# Mutating a minibinder against a DUF1877 family protein

Target, a DUF1877 family protein: MKINFEVKFVSGLVGSLNIQIIPLDLTRNNDCVGSIAIDEVAFSLVENFFNRNKEKFFHWGITFINSENLKDIIKDLHELHSFINQLDTYDKTLKLIFKEETELFASNFSFFKPQALNMIIEITKFLEKAENEYDGITLLGV

Starting binder: GKSLREQMDDAMYELSLLQTEAFHVAINPASTQAEKEQKEREVEPEADRLEDLIAELRKKLRAQEQ

Co-folded model of the target and the binder:
């Protein structure tokens, strides 16, 4: 399937078509960075939640999100997980960045559902750790 | 004028607001099915336009890469 929901744990900067989430303190020290990278198409399932409180997420830039705004993002991610978990079939509120990928996701929902749920859990756990240990996160766009 | 990246960021931001609005109606236990469908009808035309615009802008940005 062409949608890759894998959350990759990485050090240093990754390029290509990934969104990377970095704890703020780890940008000062390149080594041993516990950051995550996700394919932009897969990340687009949750990307809207990172646009909040009149702050824009820069898909092709660098965005800092402080710990207070992380709380709201984490709440939305938990709600999305619960919403998807209870679904037997695709719901139209679930959108990816492009119509073709959304159609592929919808047509193969039972196959993608456990993968999307795992991605959301992994992102949520990472953000919860970052909220507790750092002042926020840095989002690196593509 | 705005760069292609700025235009795409703006479009994605606006699309994000519409998607979040529809999601919050969809998960609200007080929402009836008719209310969910009405919200979808309200947001869908602009969301479709923004999705098409984002696709066009991404295509242009990729054409500029070396």
């Amino acid at each position: 399937m062409k949608i890759n929901f894998e959350v990759k744990f990485v050090s240093g900067l990754v390029g290509s078509l990934n969104i990377q989430i970095i704890p703020l303190d780890l940008t000062r020290n390149n080594d041993c960075v516990g950051s995550i990278a996700i394919d932009e198409v897969a990340f687009s399932l949750v990307e809207n939640f990172f646009n909040r409180n009149k702050e824009k997420f820069f898909h092709w830039g660098i965005t800092f999100i402080n710990s207070e705004n992380l709380k709201d993002i984490i709440k939305d991610l938990h709600e999305l997980h619960s919403f998807i978990n209870q679904l037997d079939t695709y719901d139209k509120t679930l959108k990816l960045i492009f119509k073709e990928e959304t159609e592929l996701f919808a047509s193969n929902f039972s196959f993608f559902k456990p993968q999307a749920l795992n991605m959301i859990i992994e992102i949520t756990k990472f953000l919860e750790k970052a909220e507790n240990e750092y002042d926020g996160i840095t989002l690196l766009g593509v | 004028g705005k760069s292609l990246r700025e235009q795409m960021d703006d479009a994605m931001y606006e699309l994000s607001l519409l998607q979040t609005e529809a999601f919050h109606v969809a998960i609200n236990p007080a929402s009836t099915q008719a209310e969910k469908e009405q919200k979808e009808r309200e947001v869908e035309p602009e969301a479709d336009r923004l999705e098409d615009l984002i696709a066009e802008l991404r295509k242009k940005l990729r054409a500029q890469e070396q």

All structures here are computed, so every effect on binding is a prediction and not a measurement.

## 1. Position 19

The mutation is Q to L at position 19, in the binder's first helix, where the glutamine rests against target N48. The mutant ranks higher than the starting design and becomes the reference, the design that further mutations build on.

L19 keeps the contact with target N48 and also reaches target K95. Leucine may suit the hydrocarbon stretch of that lysine. The wider interface shifts too: binder T20 gains contact with target F49, while binder E51, D52 and R58 lose salt bridges.

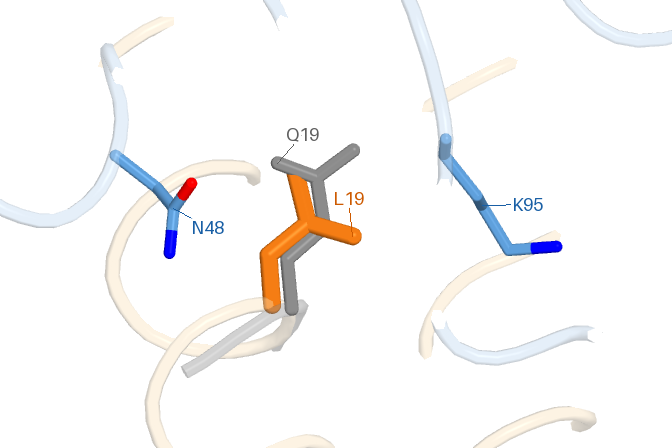
Q to L at position 19, with the old side chain in gray, the new one in orange and target N48 and K95 in blue. Throughout, dashed lines are the polar contacts of just the one model drawn; the discussion ignores those that don't recur across predictions.

## 2. Position 9

D to E at position 9 lengthens a first-helix side chain that only grazes target W60 in the reference. Predicted binding is essentially unchanged, and the mutation is not kept.

E9 lies against target F58 and W60 and hydrogen-bonds to the backbone of target H59 and W60. The cost of ordering a longer charged side chain and stripping away its water may offset these contacts.

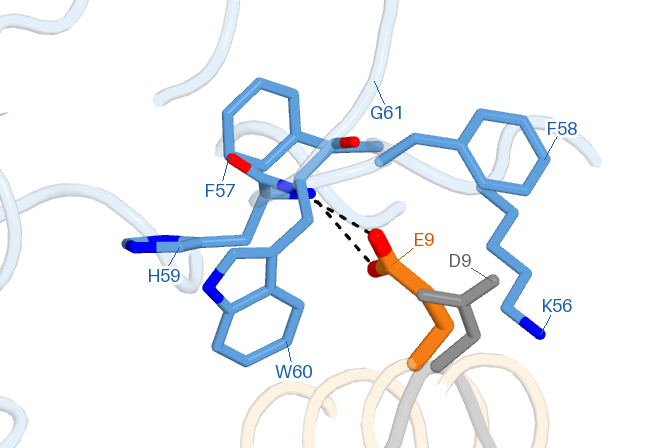
D to E at position 9, beside target F58, H59 and W60.

## 3. Position 20

T to G at position 20 removes a first-helix side chain that hydrogen-bonds to target N48 and touches target F49. The mutation is predicted to destabilize the complex greatly, so T20 stays.

G20 makes only glancing contact with target N48, and binder H24 loses its hydrogen bond to target D76. Threonine probably helps hold this stretch in place, and glycine's flexibility may also weaken the helix.

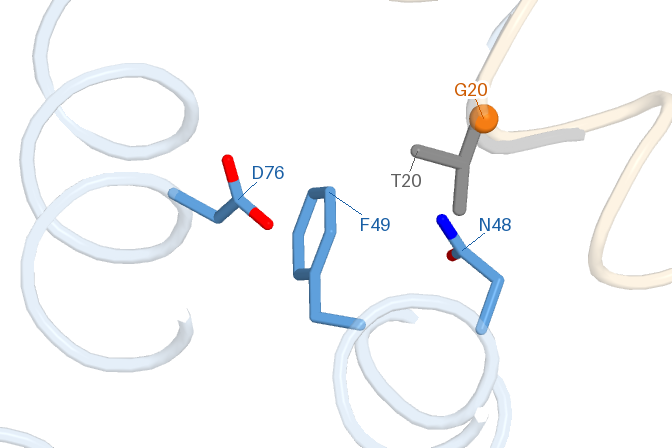
T to G at position 20, with target N48, F49 and D76.

## 4. Positions 9 and 51

This mutant combines D to E at position 9 with E to F at position 51. Binder D9 brushes target W60, while E51, in the second helix, touches target F98 and K99 and hydrogen-bonds to the latter's backbone. The pair is predicted to boost binding, and both mutations enter the reference.

E9 contacts target F58 and W60, with a hydrogen bond to the W60 backbone. F51 lies across target K95, I97, F98 and K99, and binder M12 and L15 join the same patch. Since E9 alone makes little difference, the gain likely depends on replacing the acid at 51 with a nonpolar ring, though the mutations may cooperate.

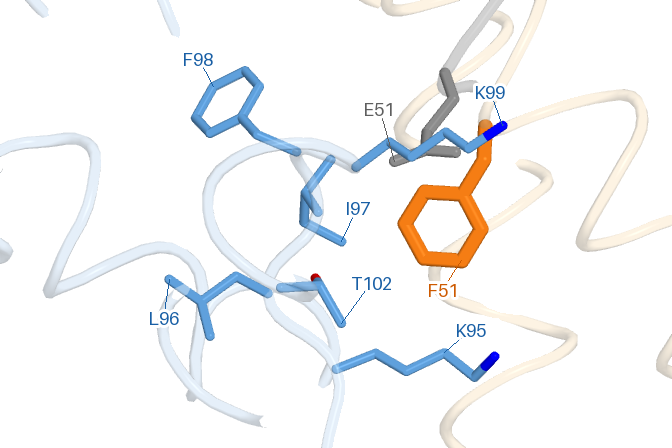
E to F at position 51, with the old binder overlaid on the new pose near target K95, I97, F98 and K99.

## 5. Positions 10 and 51

D to A at position 10 accompanies F to N at position 51. Binder D10, in the first helix, forms a salt bridge with target K56, and F51 covers target K95, I97, F98 and K99. The mutant ranks about level with the reference, and neither mutation is adopted.

A10 has no lasting target contact. N51 touches target K99 and hydrogen-bonds to the backbone of target I97. A neutral polar residue may therefore substitute for the ring, although opposing effects of the two mutations cannot be excluded.

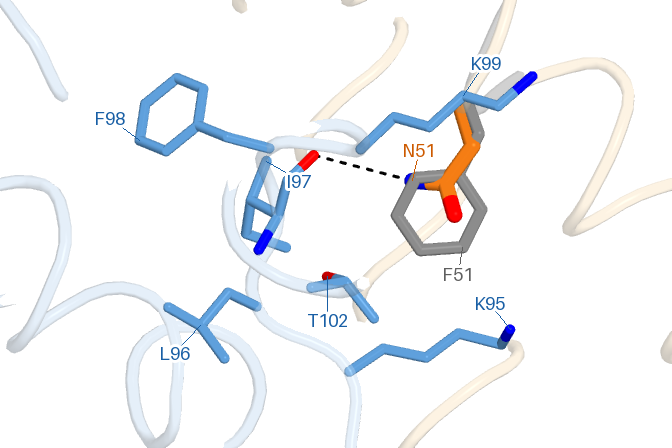
F to N at position 51, with target K95, I97, F98 and K99.

## 6. Position 61

Late in the second helix, L to F at position 61 replaces a leucine that leans on target W60. The predicted stability of the complex hardly moves, and the reference keeps L61.

F61 only skims the tryptophan. Loosening this contact has no clear cost, which suggests that the position is peripheral.

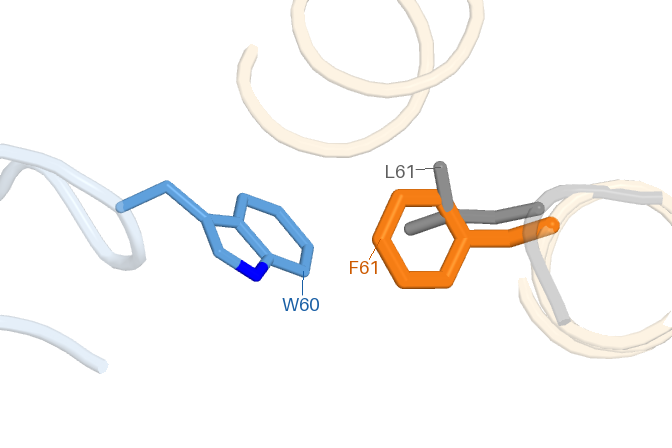
L to F at position 61, next to target W60.

## 7. Position 5

R to Y at position 5 alters the start of the first helix, where arginine lies against target W60. This mutant ranks lower and is set aside.

Y5 still touches target W60, so the local contacts do not explain the drop. Farther away, binder M12 and L15 lose target F98 and I97, respectively. Binder E40 also loses its salt bridge to target K92 and sits near the like charge of target D91. The rigid ring may shift how the binder is seated.

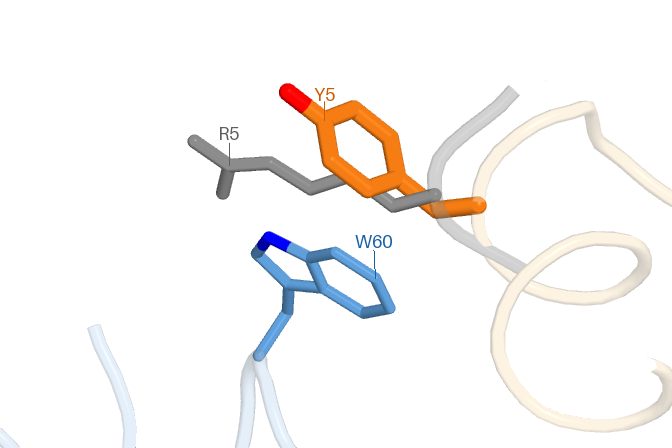
R to Y at position 5, next to target W60.

## 8. Position 23

The mutation is F to T at position 23, in the first helix, where the ring nestles among target F49, E79, L80 and F83. It is predicted to diminish binding sharply, and F23 is retained.

Of those partners, T23 reaches only F49, and binder T20 loses its own contact with that residue. A short, polar side chain probably cannot fill this largely hydrophobic pocket.

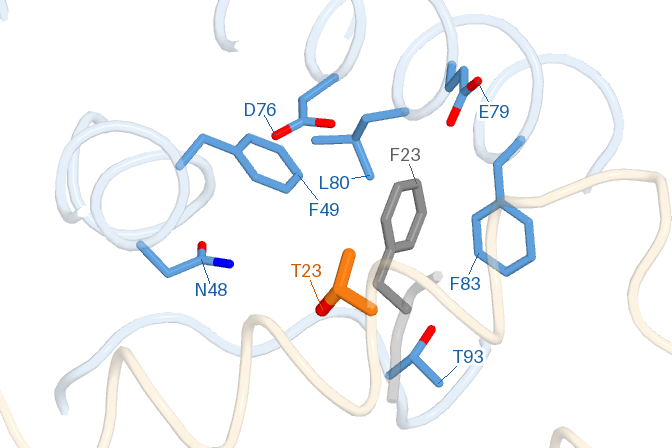
F to T at position 23, among target F49, E79, L80 and F83.

## 9. Positions 10 and 23

D to R at position 10 is paired with F to M at position 23. Binder D10 forms a salt bridge with target K56, and F23 contacts target F49, E79, L80 and F83. The mutant ranks far lower, leaving the reference as it is.

R10 finds no steady partner, while M23 keeps target F49 and L80 but misses E79 and F83. Incomplete filling of the pocket is a plausible cause. Reversing the charge near target K56 could also contribute, and this mutant does not separate the two.

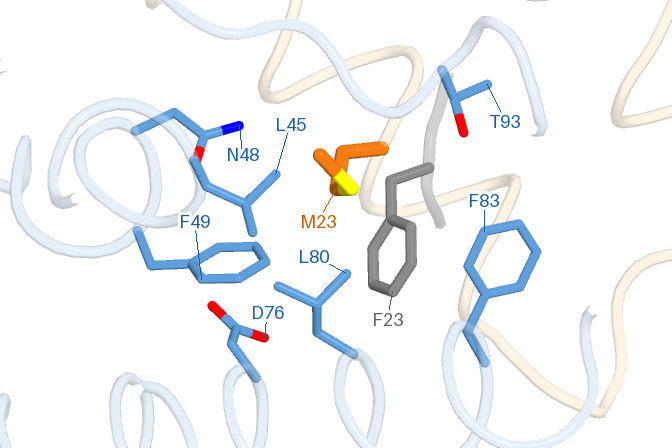
F to M at position 23, among target F49, L80 and F83.

## 10. Position 26

A to Y at position 26 enlarges a residue near the end of the first helix that lightly touches target T93. The ranking is about the same, so A26 remains.

Y26 contacts target F83, D91 and T93 and hydrogen-bonds to D91. These additions bring no clear predicted benefit, perhaps because water competes well for polar groups at the edge of the site.

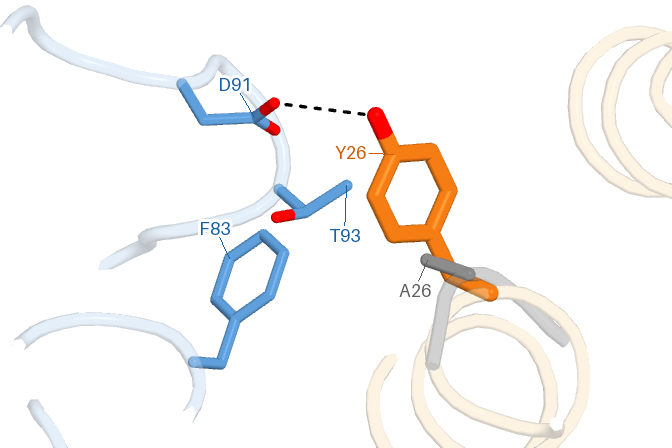
A to Y at position 26, with target F83, D91 and T93.

## 11. Position 13

In the first helix, Y to A at position 13 removes a ring that rests on target N51 and K56. Predicted binding holds roughly steady, and the reference keeps Y13.

A13 scarcely reaches either residue, and binder S16 loses its hydrogen bond to target N51. The ring's contact with this polar surface seems to contribute little.

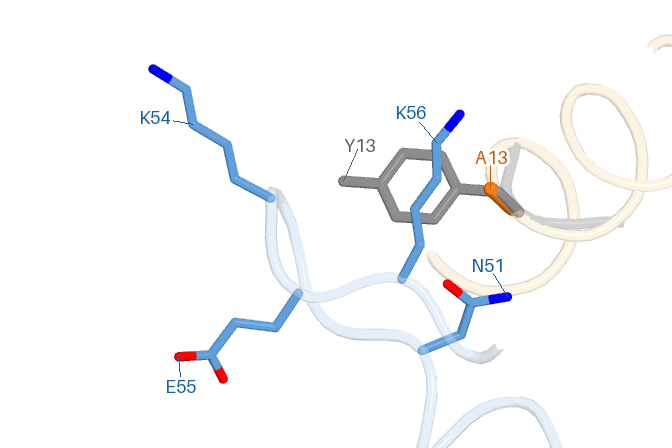
Y to A at position 13, near target N51 and K56.

## 12. Position 58

R to E at position 58 reverses a charge in the second helix, where arginine touches target F98 and forms a salt bridge with target E101. The mutation is predicted to destabilize the complex and is dropped.

E58 has only faint contact with target F98, and the salt bridge is gone. Arginine likely fits because its long chain can lie along the ring while its positive tip meets the acid.

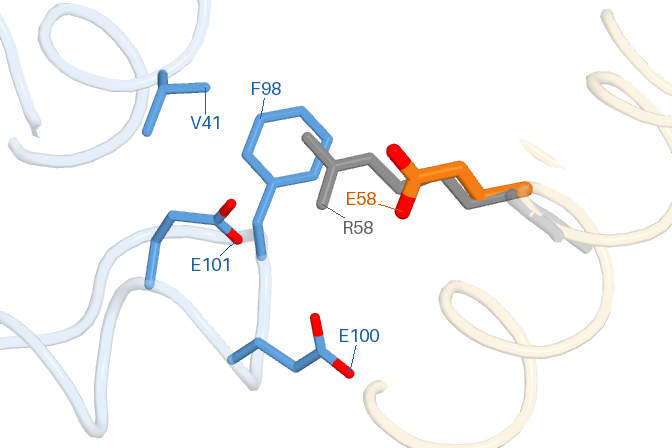
R to E at position 58, with target F98, E100 and E101.

## 13. Position 5

R to K at position 5 exchanges one positive side chain for another where the binder meets target W60. The swap is predicted to stabilize the complex, and this mutant becomes the reference.

K5 contacts the same tryptophan. Elsewhere, binder F23 gains target T93 and binder F51 loses target F98. Lysine's slimmer tip may settle more easily here than arginine's or a tyrosine ring, but the contacts offer no clear explanation.

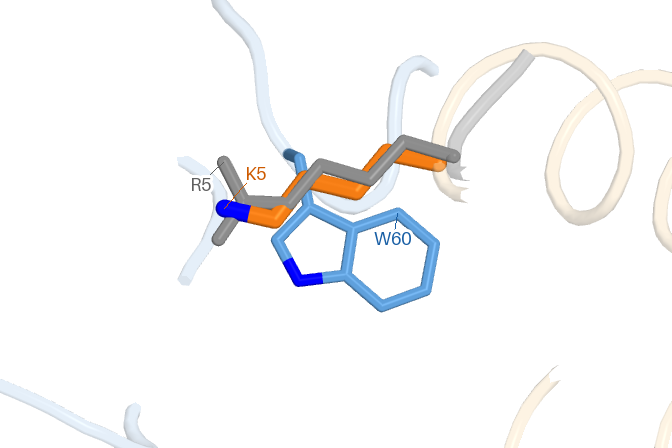
R to K at position 5, next to target W60.

## 14. Positions 12 and 13

M to V at position 12 and Y to F at position 13 alter neighbors in the first helix. Binder M12 spans target H59, W60, I97 and F98, while Y13 touches target N51 and K56. Together they are predicted to diminish binding, and neither is kept.

V12 holds only target W60 and I97, whereas F13 keeps the tyrosine's partners and adds target R52. Binder E40 and E44 lose their salt bridges to target K92. Because position 13 tolerates alanine, valine's shorter reach is the likelier cause, though it is not tested alone.

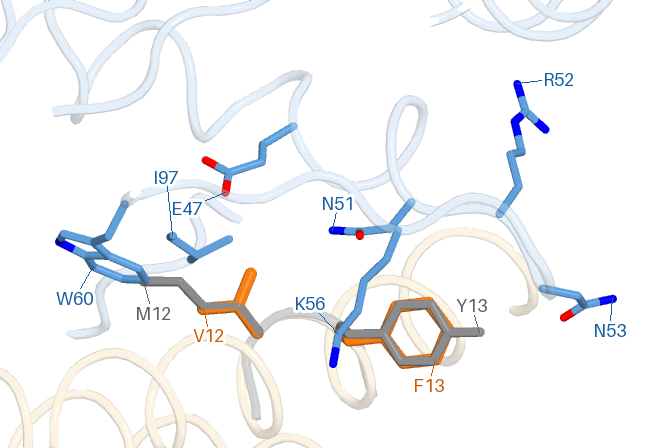
M to V at position 12 and Y to F at position 13, with target N51, R52, K56, W60 and I97.

## 15. Position 31

S to T at position 31 changes a binder loop residue with no persistent target contact. The mutant ranks alongside the reference and is not carried forward.

T31 also stays clear of the target, so its extra methyl group presumably has little to act on.

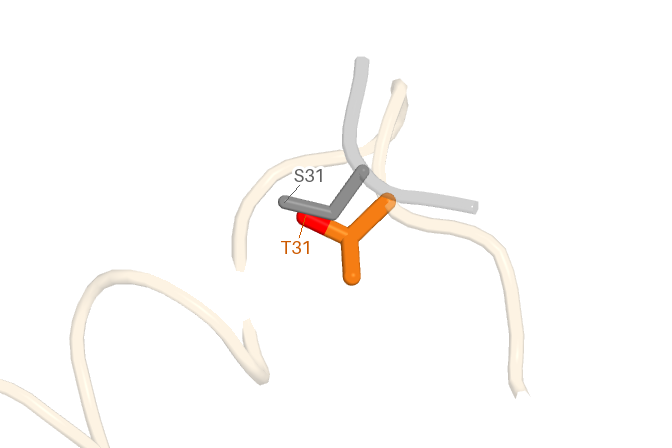
S to T at position 31, with no target residue near enough to be drawn.

## 16. Position 51

F to D at position 51 replaces the ring that now lies on target K95, I97 and K99. The mutant ranks much lower, and F51 stays.

D51 keeps only target K99, and binder M12 loses target F98. Lost bulk alone is an unlikely explanation, since the similarly sized asparagine is tolerated in mutant 5. With glutamate also displaced in mutant 4, the pattern suggests that an acid is costly beside target I97 and F98, despite the nearby lysines.

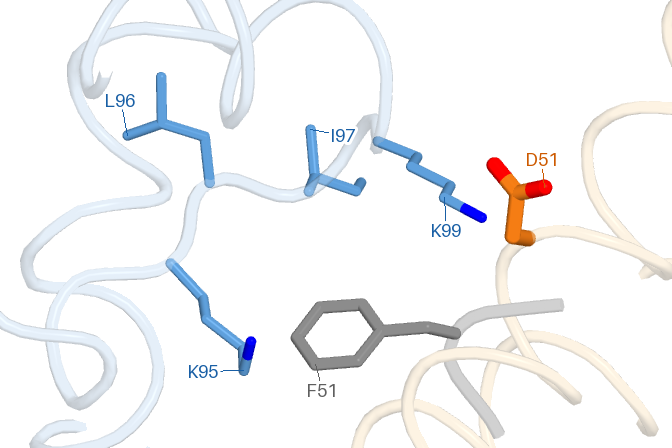
F to D at position 51, with target K95, L96, I97 and K99.

## 17. Positions 17 and 23

L to Y at position 17 joins F to L at position 23, both in the first helix. Binder L17 touches target R52, and F23 contacts target F49, E79, L80, F83 and T93. The combination is predicted to destabilize the complex severely and is discarded.

Y17 meets target K54 instead, and L23 loses target E79 and F83. The effects are not isolated, but threonine and methionine at 23 lose those same partners, which suggests that the pocket needs the ring's breadth.

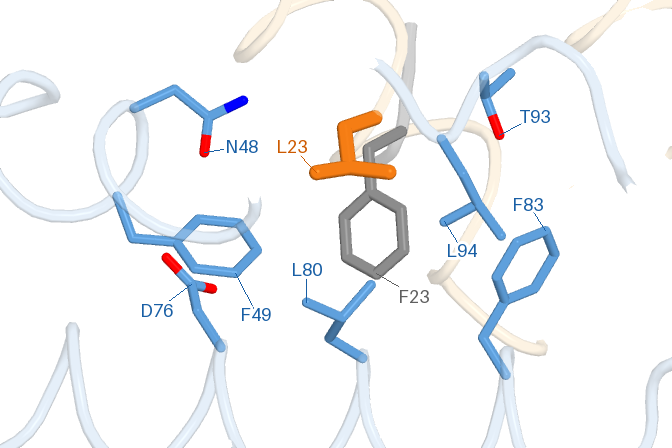
F to L at position 23, among target F49, L80, F83 and T93.

## 18. Position 26

A to I at position 26 puts a branched side chain where alanine grazes target T93. No appreciable change in binding is predicted, and the reference stands.

I26 touches target F83, while binder F23 loses target T93. As with tyrosine, extra bulk here appears to be accommodated without net benefit.

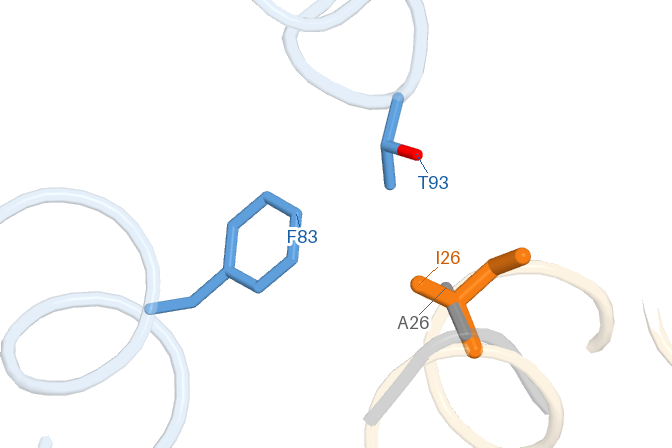
A to I at position 26, with target F83 and T93.

## The resulting design

The best design is mutant 13, which ranks far higher than the start and has a confidently predicted interface. It carries R to K at position 5, D to E at position 9, Q to L at position 19 and E to F at position 51.

Final binder: GKSLKEQMEDAMYELSLLLTEAFHVAINPASTQAEKEQKEREVEPEADRLFDLIAELRKKLRAQEQ

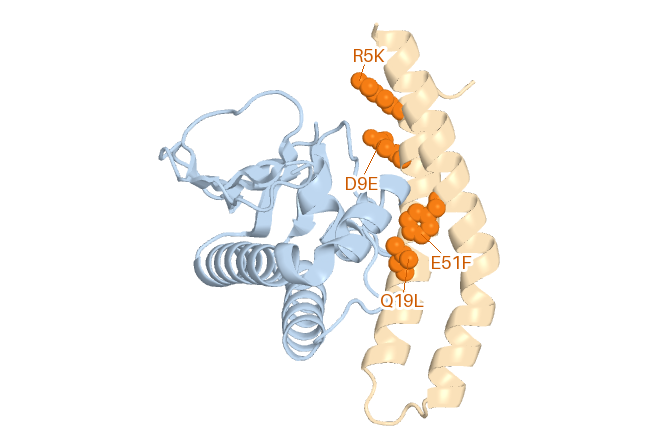
The whole final complex, with the target in pale blue, the binder in pale orange and the side chains that differ from the start as orange spheres.

## What the target wants from a binder

The predictions favor phenylalanine at binder position 23, filling the pocket of target F49, E79, L80 and F83. Beside it, they favor threonine at 20 to hydrogen-bond with target N48, and leucine at 19 to reach target K95. Near target W60, they prefer lysine at binder position 5 and probably a long nonpolar residue such as methionine at 12. On the second helix, they favor an uncharged residue such as phenylalanine at 51 against target I97, and arginine at 58 facing target E101.

Binder positions 9, 13, 26, 31 and 61 are indifferent to the single mutations tried, so added contacts do not by themselves improve predicted binding. The changes to avoid, according to the predictions, are a smaller side chain at 23, glycine at 20, tyrosine at 5 and a negative charge at 51 or 58.